# Fitting a nanobody to a YgiT family protein

A surface built from helix, strand and loop poses a mixed chemical problem. A binder must cover its nonpolar side chains while finding partners for the backbone groups and charges that it takes out of water. The target here was such a surface, on a putative zinc finger/helix-turn-helix YgiT family protein from Burkholderiales.

Target sequence: MKCPVCGATELVRDTRNIPFSYKGRTTIVSDVTGEFCDACGESLLAPDDAARWMKEIHDFKRGVDATLARAGNRPTK

Starting nanobody: DVQLQESGGGLVQAGGSLRLSCAASGSIDIFLNQGWWRQAPGKEREFVARIRSSGDTKLADSVKGRFTISIDSAENTLALQMNRLKPEDTAVYYCFATLSRPYWGQGTQVTVSS

Folding the sequences together gives this model.
């Protein structure tokens, strides 16, 4: 399937670890399966992986916010 | 289903600035990639800028040093700051975002007069 964003190349089905950053903190969501475009860097997640991705980053954001609340709202270190 | 809505387009003189915003019906933090493409009349759509979930950014060579892409999680918006605008920046600007599929806005017109 051609990349639906750039149209330049075929998507590659792969499983990758994808980083997410929030308020100066970073996590990595492991073993995310999707279709990847090596030309433009686009990623399209499989449905179950998208659902897990959303849950994991939600939990991560909640943890970061709780930590910063205890530290007096310092979003950068 | 995700809906994207651009705002901030308009008419501006060369050398001026505009700030485009893209609002999503859900949280924008869920997207792995989000950014902007533009299309001038009679031309192919061209890449402008994108930001990844990691925070990494990429801008087209034609806009480097003039445009800045950012995410405001608190306001739930993707932004494109456009400075030192030129007549060749005249186009319809489309917001895009991806998760399990691509999502596109309807576009906003930017017109730069000399």
């Amino acid at each position: 399937m051609k990349c639906p964003v750039c149209g330049a190349t075929e998507l590659v089905r792969d499983t990758r670890n994808i980083p997410f950053s929030y308020k100066g903190r970073t996590t990595i969501v492991s073993d995310v399966t999707g279709e990847f475009c090596d030309a433009c860097g686009e990623s399209l997640l499989a449905p179950d992986d998208a659902a897990r991705w959303m849950k994991e980053i939600h939990d991560f954001k909640r943890g970061v916010d709780a930590t910063l609340a205890r530290a007096g709202n310092r979003p950068t270190k | 289903d995700v809906q994207l809505q651009e705002s901030g387009g308009g008419l501006v003189q060369a050398g001026g600035s505009l700030r485009l915003s893209c609002a999503a019906s859900g949280s924008i933090d869920i997207f792995l990639n989000q950014g902007w493409w533009r299309q001038a009349p009679g031309k192919e759509r061209e890449f402008v800028a994108r930001i990844r979930s990691s925070g990494d950014t990429k801008l087209a060579d034609s806009v480097k040093g003039r445009f800045t892409i950012s995410i405001d999680s608190a306001e739930n918006t993707l932004a494109l700051q456009m400075n030192r605008l030129k007549p060749e920046d005249t186009a319809v600007y489309y917001c895009f975002a991806t998760l399990s599929r691509p999502y596109w806005g309807q576009g906003t017109q930017v017109t730069v007069s000399s």

All structures and binding outcomes below are computational predictions, and none was measured.

At the start, the nanobody's first binding loop, CDR1, lay against the helix bearing target Trp53 and the adjoining strands. CDR2 met the strand around target Pro19, CDR3 ran beside target Leu44, and framework residues covered target Val5. Each design was made from, and compared with, the best one so far, called the baseline.

## CDR1 and CDR2 against the helix and strands

Design 1 introduced I30F, and predicted affinity held steady. Like isoleucine, phenylalanine rested on target Met54 and Ile57 and hydrogen-bonded through its backbone to target Trp53. Either hydrophobic side chain apparently served, and isoleucine was retained.

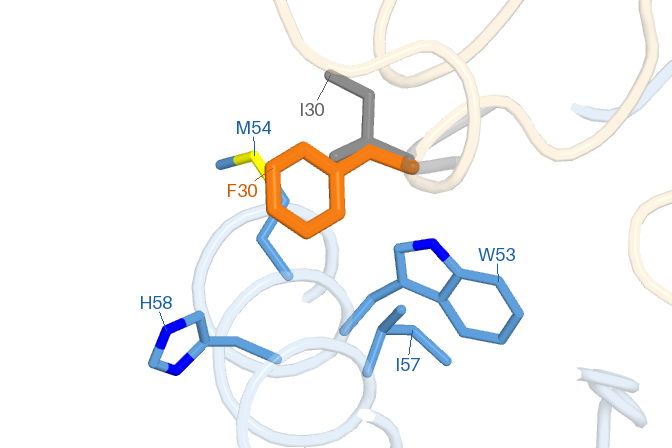
I30F is shown beside target Trp53, Met54 and Ile57, with the old side chain gray, the new one orange and target residues blue. Here and below, any dashes link polar atoms that lie close in one sampled model; the description keeps to bonds found in a majority of the models.

In design 2, I28W was expected to hurt binding. Neither residue had a stable contact with the target. Elsewhere, binder Asn33 gained a hydrogen bond to target Ser43 and binder Leu99 reached target Trp53, so the contacts did not explain the decline.

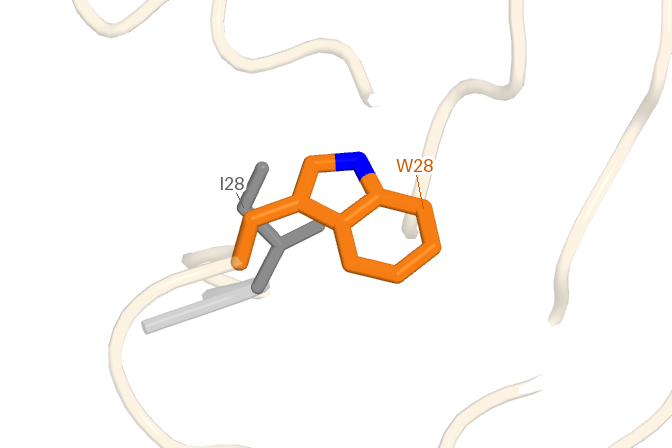
I28W is shown with no target residue near enough to draw.

With S53L, design 3, predicted affinity fell sharply. Binder Ser53 had hydrogen-bonded to the backbone of target Pro19, paired its own backbone with target Ser21, and nestled against target Phe20 and Trp53. Leucine is bulkier and lacks a hydroxyl, a plausible handicap at a strand edge, but this complex could not be modelled reliably.

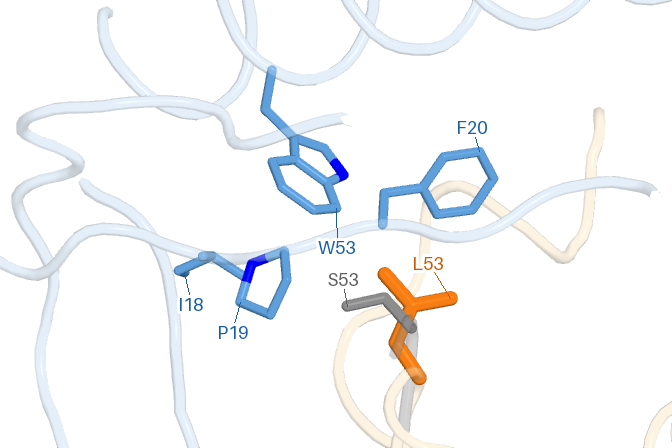
S53L is shown with target Ile18, Pro19, Phe20 and Trp53.

Design 4 carried D29F, which lowered predicted affinity. Binder Asp29 had lain against target Phe20 and formed a salt bridge with target Lys61, whereas phenylalanine merely grazed the lysine. Losing the charge pair was the likely cost.

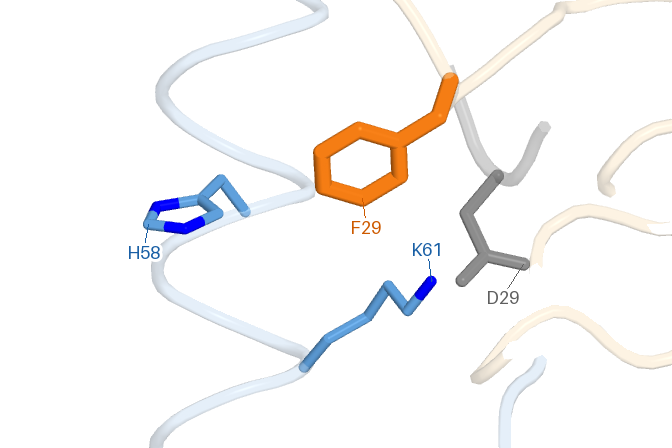
D29F is shown near target His58 and Lys61, with the old binder laid onto the new pose.

The mutation in design 5, N33L, was expected to hurt. Asparagine had touched target Glu42, and leucine touched Gly41 as well. A nonpolar group may have been a poor neighbour for the carboxylate despite the added contact. The starting nanobody remained the baseline.

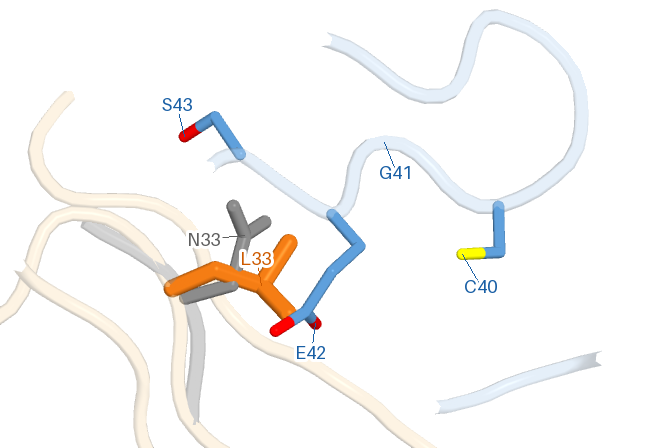
N33L is shown beside target Cys40, Gly41, Glu42 and Ser43.

## CDR3 and its neighbouring loops

Design 6 made the mutation T98S, and predicted affinity rose. Serine kept threonine's hydrogen bond to target Glu42 but gave up its packing against target Glu42 and Leu44 and its bond to the target Ser43 backbone. Meanwhile, binder Pro102 gained contact with target Val5. Removing a methyl group may have let CDR3 settle differently, although the local contacts alone did not explain the gain. This design became the baseline.

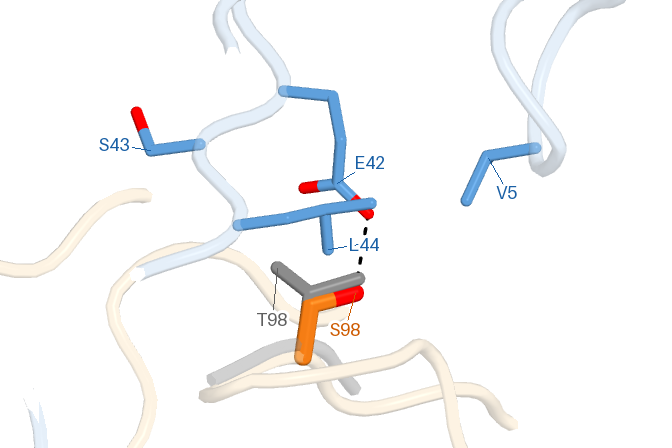
T98S is shown with target Val5, Glu42, Ser43 and Leu44.

Design 7 placed S53L on this baseline, where it was expected to hurt greatly. Leucine lay against target Phe20 and Trp53, but serine's hydrogen bonds to target Pro19 and Ser21 were gone. Neighbouring binder Ser54 also lost its hold on both. The larger side chain appeared to pry CDR2 off the strand.

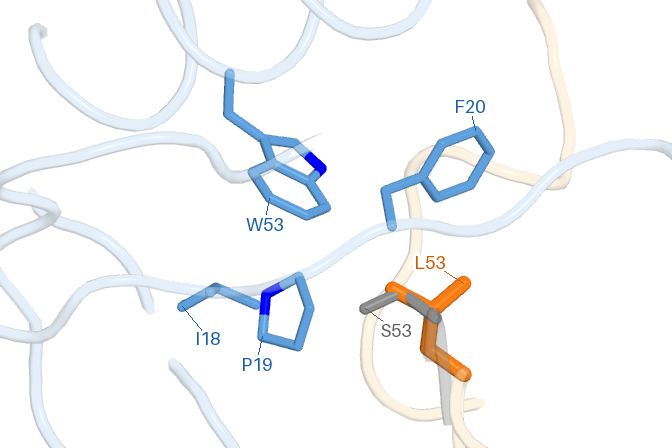
S53L is shown among target Ile18, Pro19, Phe20 and Trp53.

I28W, S54D and R101E together made design 8, whose predicted affinity fell. Binder position 28 still lacked a lasting contact, Asp54 kept serine's contacts with target Pro19 and Ser21, and Glu101 brushed target Leu44 as arginine had. The contacts offered no explanation. I28W had been unfavorable alone and may have contributed, but the two new acids were never tested separately.

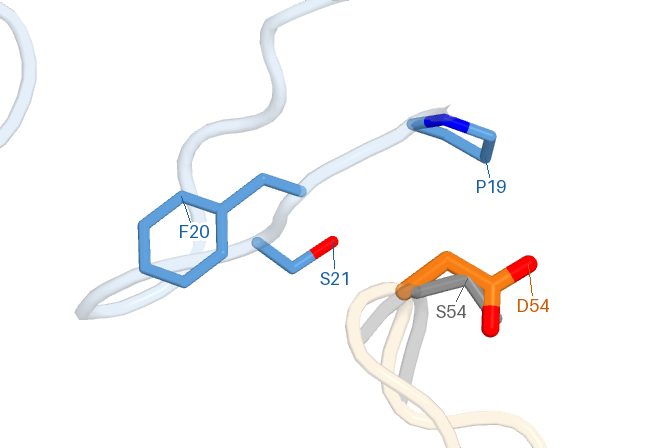
S54D is shown beside target Pro19, Phe20 and Ser21.

Design 9 combined D29R, L32M and S100F, and predicted affinity dropped steeply. Arginine lost the salt bridge to target Lys61, whose positive charge it shared. Methionine kept leucine's contacts with target Ile18, Leu45 and Trp53 but not Ser43. Phenylalanine traded serine's hydrogen bond to the target Leu45 backbone for glancing contacts. Binder Ile30 and Asn33 also lost hydrogen bonds. The broken charge pair echoed design 4, but no single mutation could be blamed. Design 6 stayed the baseline.

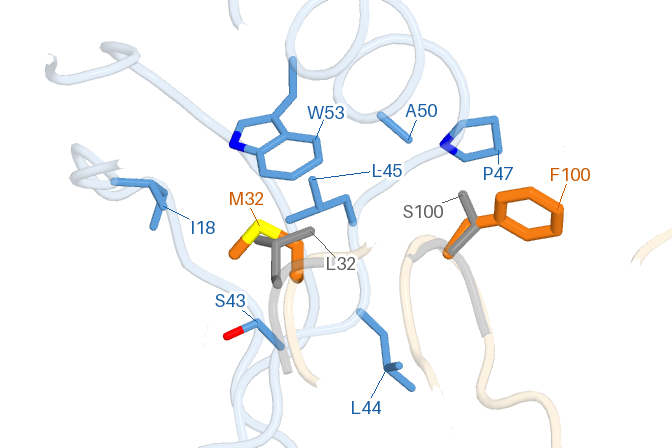
L32M and S100F are shown with target residues including Ile18, Ser43, Leu44, Leu45 and Trp53.

## Around target Glu42 and the helical face

In design 10, N33Y lowered predicted affinity. In this baseline, binder Asn33 hydrogen-bonded to target Glu42. Tyrosine spread over target Cys40, Gly41 and Glu42 and bonded to the Cys40 backbone instead, while binder Pro102 lost target Val5. Taken with N33L, this suggested that the position suited a compact polar residue.

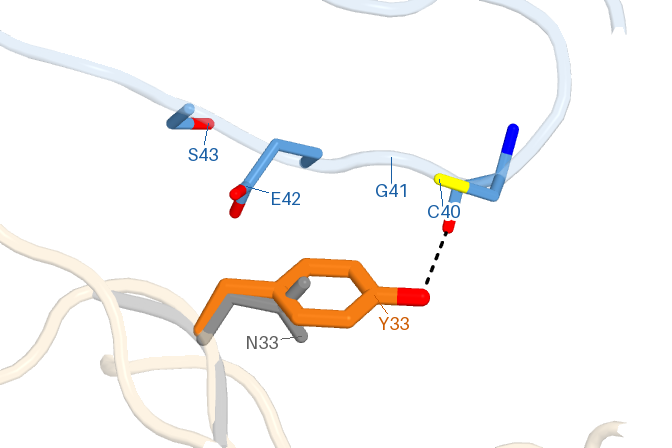
N33Y is shown beside target Cys40, Gly41, Glu42 and Ser43.

F96Y, in design 11, was expected to make little difference. Both rings lay on target Val5, and the tyrosine hydroxyl added a hydrogen bond to target Glu42. That bond perhaps only repaid the cost of removing water from the two groups. The baseline was unchanged.

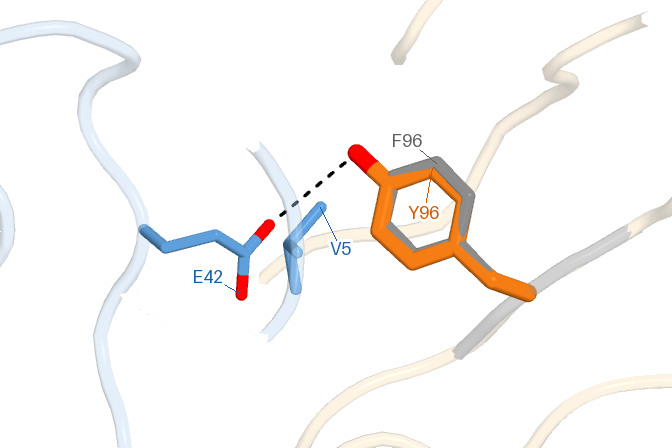
F96Y is shown with target Val5 and Glu42.

Design 12 repeated I30F, now alongside T98S, and predicted affinity stayed level. The backbone bond to target Trp53 and the packing against target Met54 and Ile57 persisted, so the ring seemed to add nothing. Isoleucine again stayed.

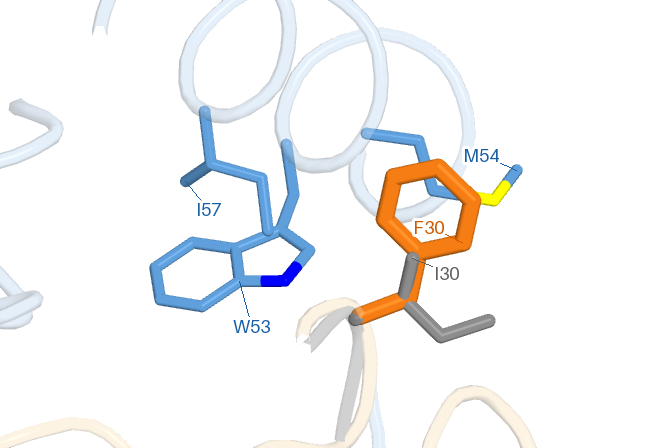
I30F is shown against target Trp53, Met54 and Ile57.

Design 13 joined F96Y, L99I and S100I, a combination expected to help. Binder Tyr96 remained on target Val5. Binder Ile99 preserved leucine's backbone pairing with target Leu45 and its packing against target Ala50 and Met54. Binder Ile100 exchanged serine's bond to the target Leu45 backbone for nonpolar contact with target Pro47 and Ala50. Elsewhere, binder Asn33 switched its hydrogen bond from target Glu42 to the Gly41 backbone, and binder Trp104 left target Val5.

Since F96Y alone had been neutral, a better hydrophobic fit by the isoleucines was a reasonable inference, though neither was isolated. All three mutations entered the baseline.

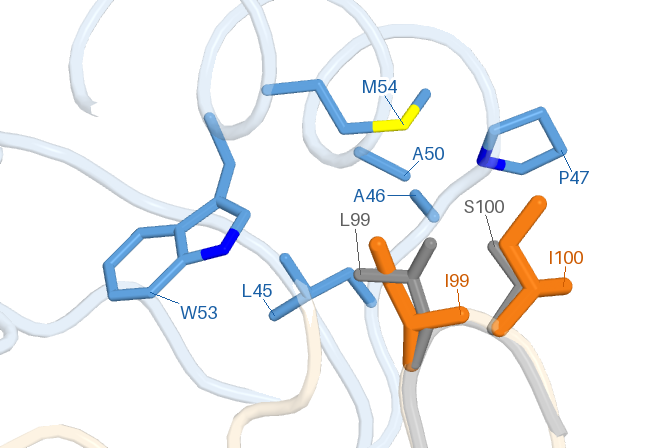
L99I and S100I are shown with target residues including Leu45, Pro47, Ala50 and Met54.

## Beside the target's cysteine-bearing loops

With R52L, design 14, predicted affinity rose. Arginine had only skimmed target Cys40 and Gly41, whereas leucine sat against Gly41. Binder Arg50 gained a hydrogen bond to the target Cys40 backbone and binder Asn33 returned to target Glu42, although binder Ile100 lost target Pro47. A shorter, uncharged side chain probably fitted the glycine's flat surface and gave its neighbours room. This design became the baseline.

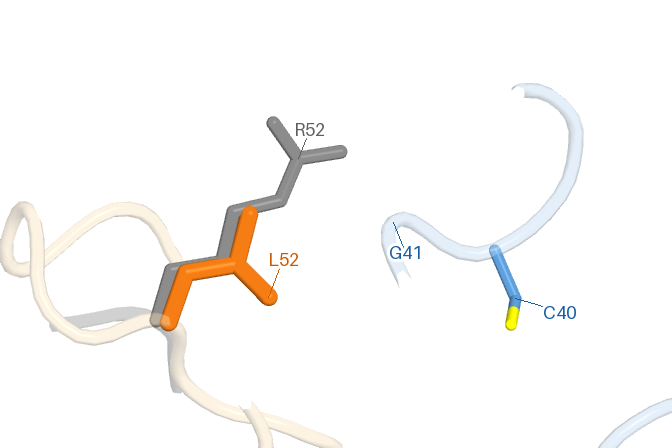
R52L is shown beside target Cys40 and Gly41.

Design 15 introduced R50M, which was expected to hurt severely. Methionine touched target Glu42 but did not replace arginine's hydrogen bond to the target Cys40 backbone. Farther away, binder Asp29 lost target Phe20 and its salt bridge with target Lys61, suggesting that the arginine helped orient the whole nanobody.

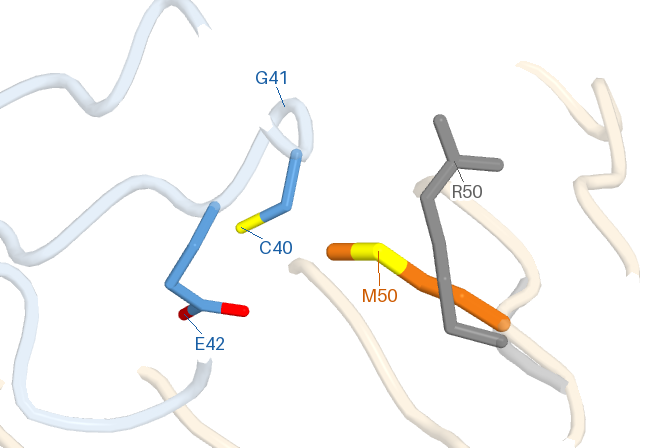
R50M is shown with target Cys40, Gly41 and Glu42.

In design 16, P102R caused a large fall in predicted affinity. Proline had fitted against target Pro4, Val5 and Leu44. Arginine kept only Val5 of these and formed a salt bridge with target Glu42. The new charge pair apparently could not make up for the lost nonpolar packing, or perhaps for proline's stiffening of the loop.

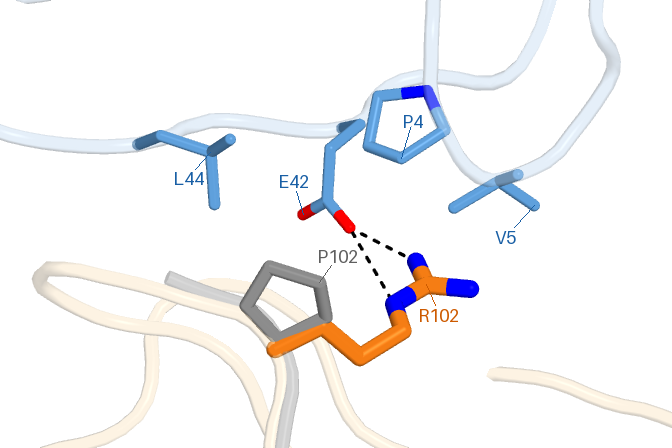
P102R is shown with target Pro4, Val5, Glu42 and Leu44.

## The interface as a whole

Design 14 was the best overall, carrying R52L, F96Y, T98S, L99I and S100I. Its interface was modelled with confidence, and its predicted affinity stood far above that of the start.

Final sequence: DVQLQESGGGLVQAGGSLRLSCAASGSIDIFLNQGWWRQAPGKEREFVARILSSGDTKLADSVKGRFTISIDSAENTLALQMNRLKPEDTAVYYCYASIIRPYWGQGTQVTVSS

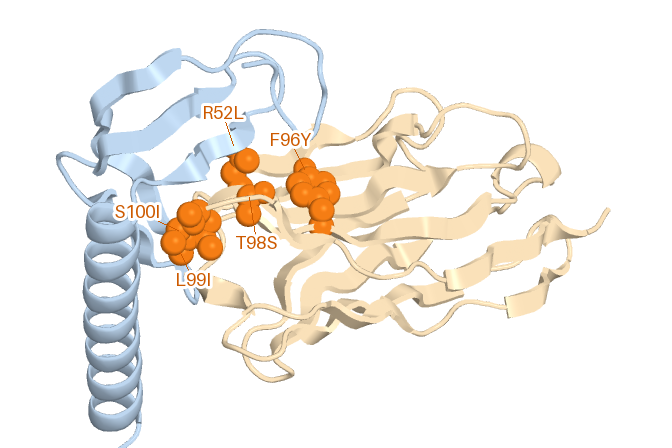
The final complex is shown with the target pale blue, the binder pale orange and the side chains that differ from the start as orange spheres.

The predictions favored small polar binder residues along the target's strands: Ser53 beside target Pro19 and Ser21, and Asn33 and Ser98 at target Glu42. They also favored an acid at binder position 29, opposite target Lys61, and arginine at position 50, reaching the target Cys40 backbone.

Nonpolar contacts surrounded these anchors. The preferred binder had leucine at 52 on target Gly41, proline at 102 against target Pro4, Val5 and Leu44, and isoleucines at 99 and 100 on target Ala50, the last two supported only in combination. Binder Leu32 lay among target Ile18, Leu45 and Trp53, while framework Trp37 and Trp104, never varied, covered target Val5. Binder position 30 accepted isoleucine or phenylalanine, and position 96 phenylalanine or tyrosine.

The predictions argued against bulky residues at binder positions 33 and 53, tryptophan at 28, removing the charges at 29 or 50, and trading the packing of Pro102 for a salt bridge.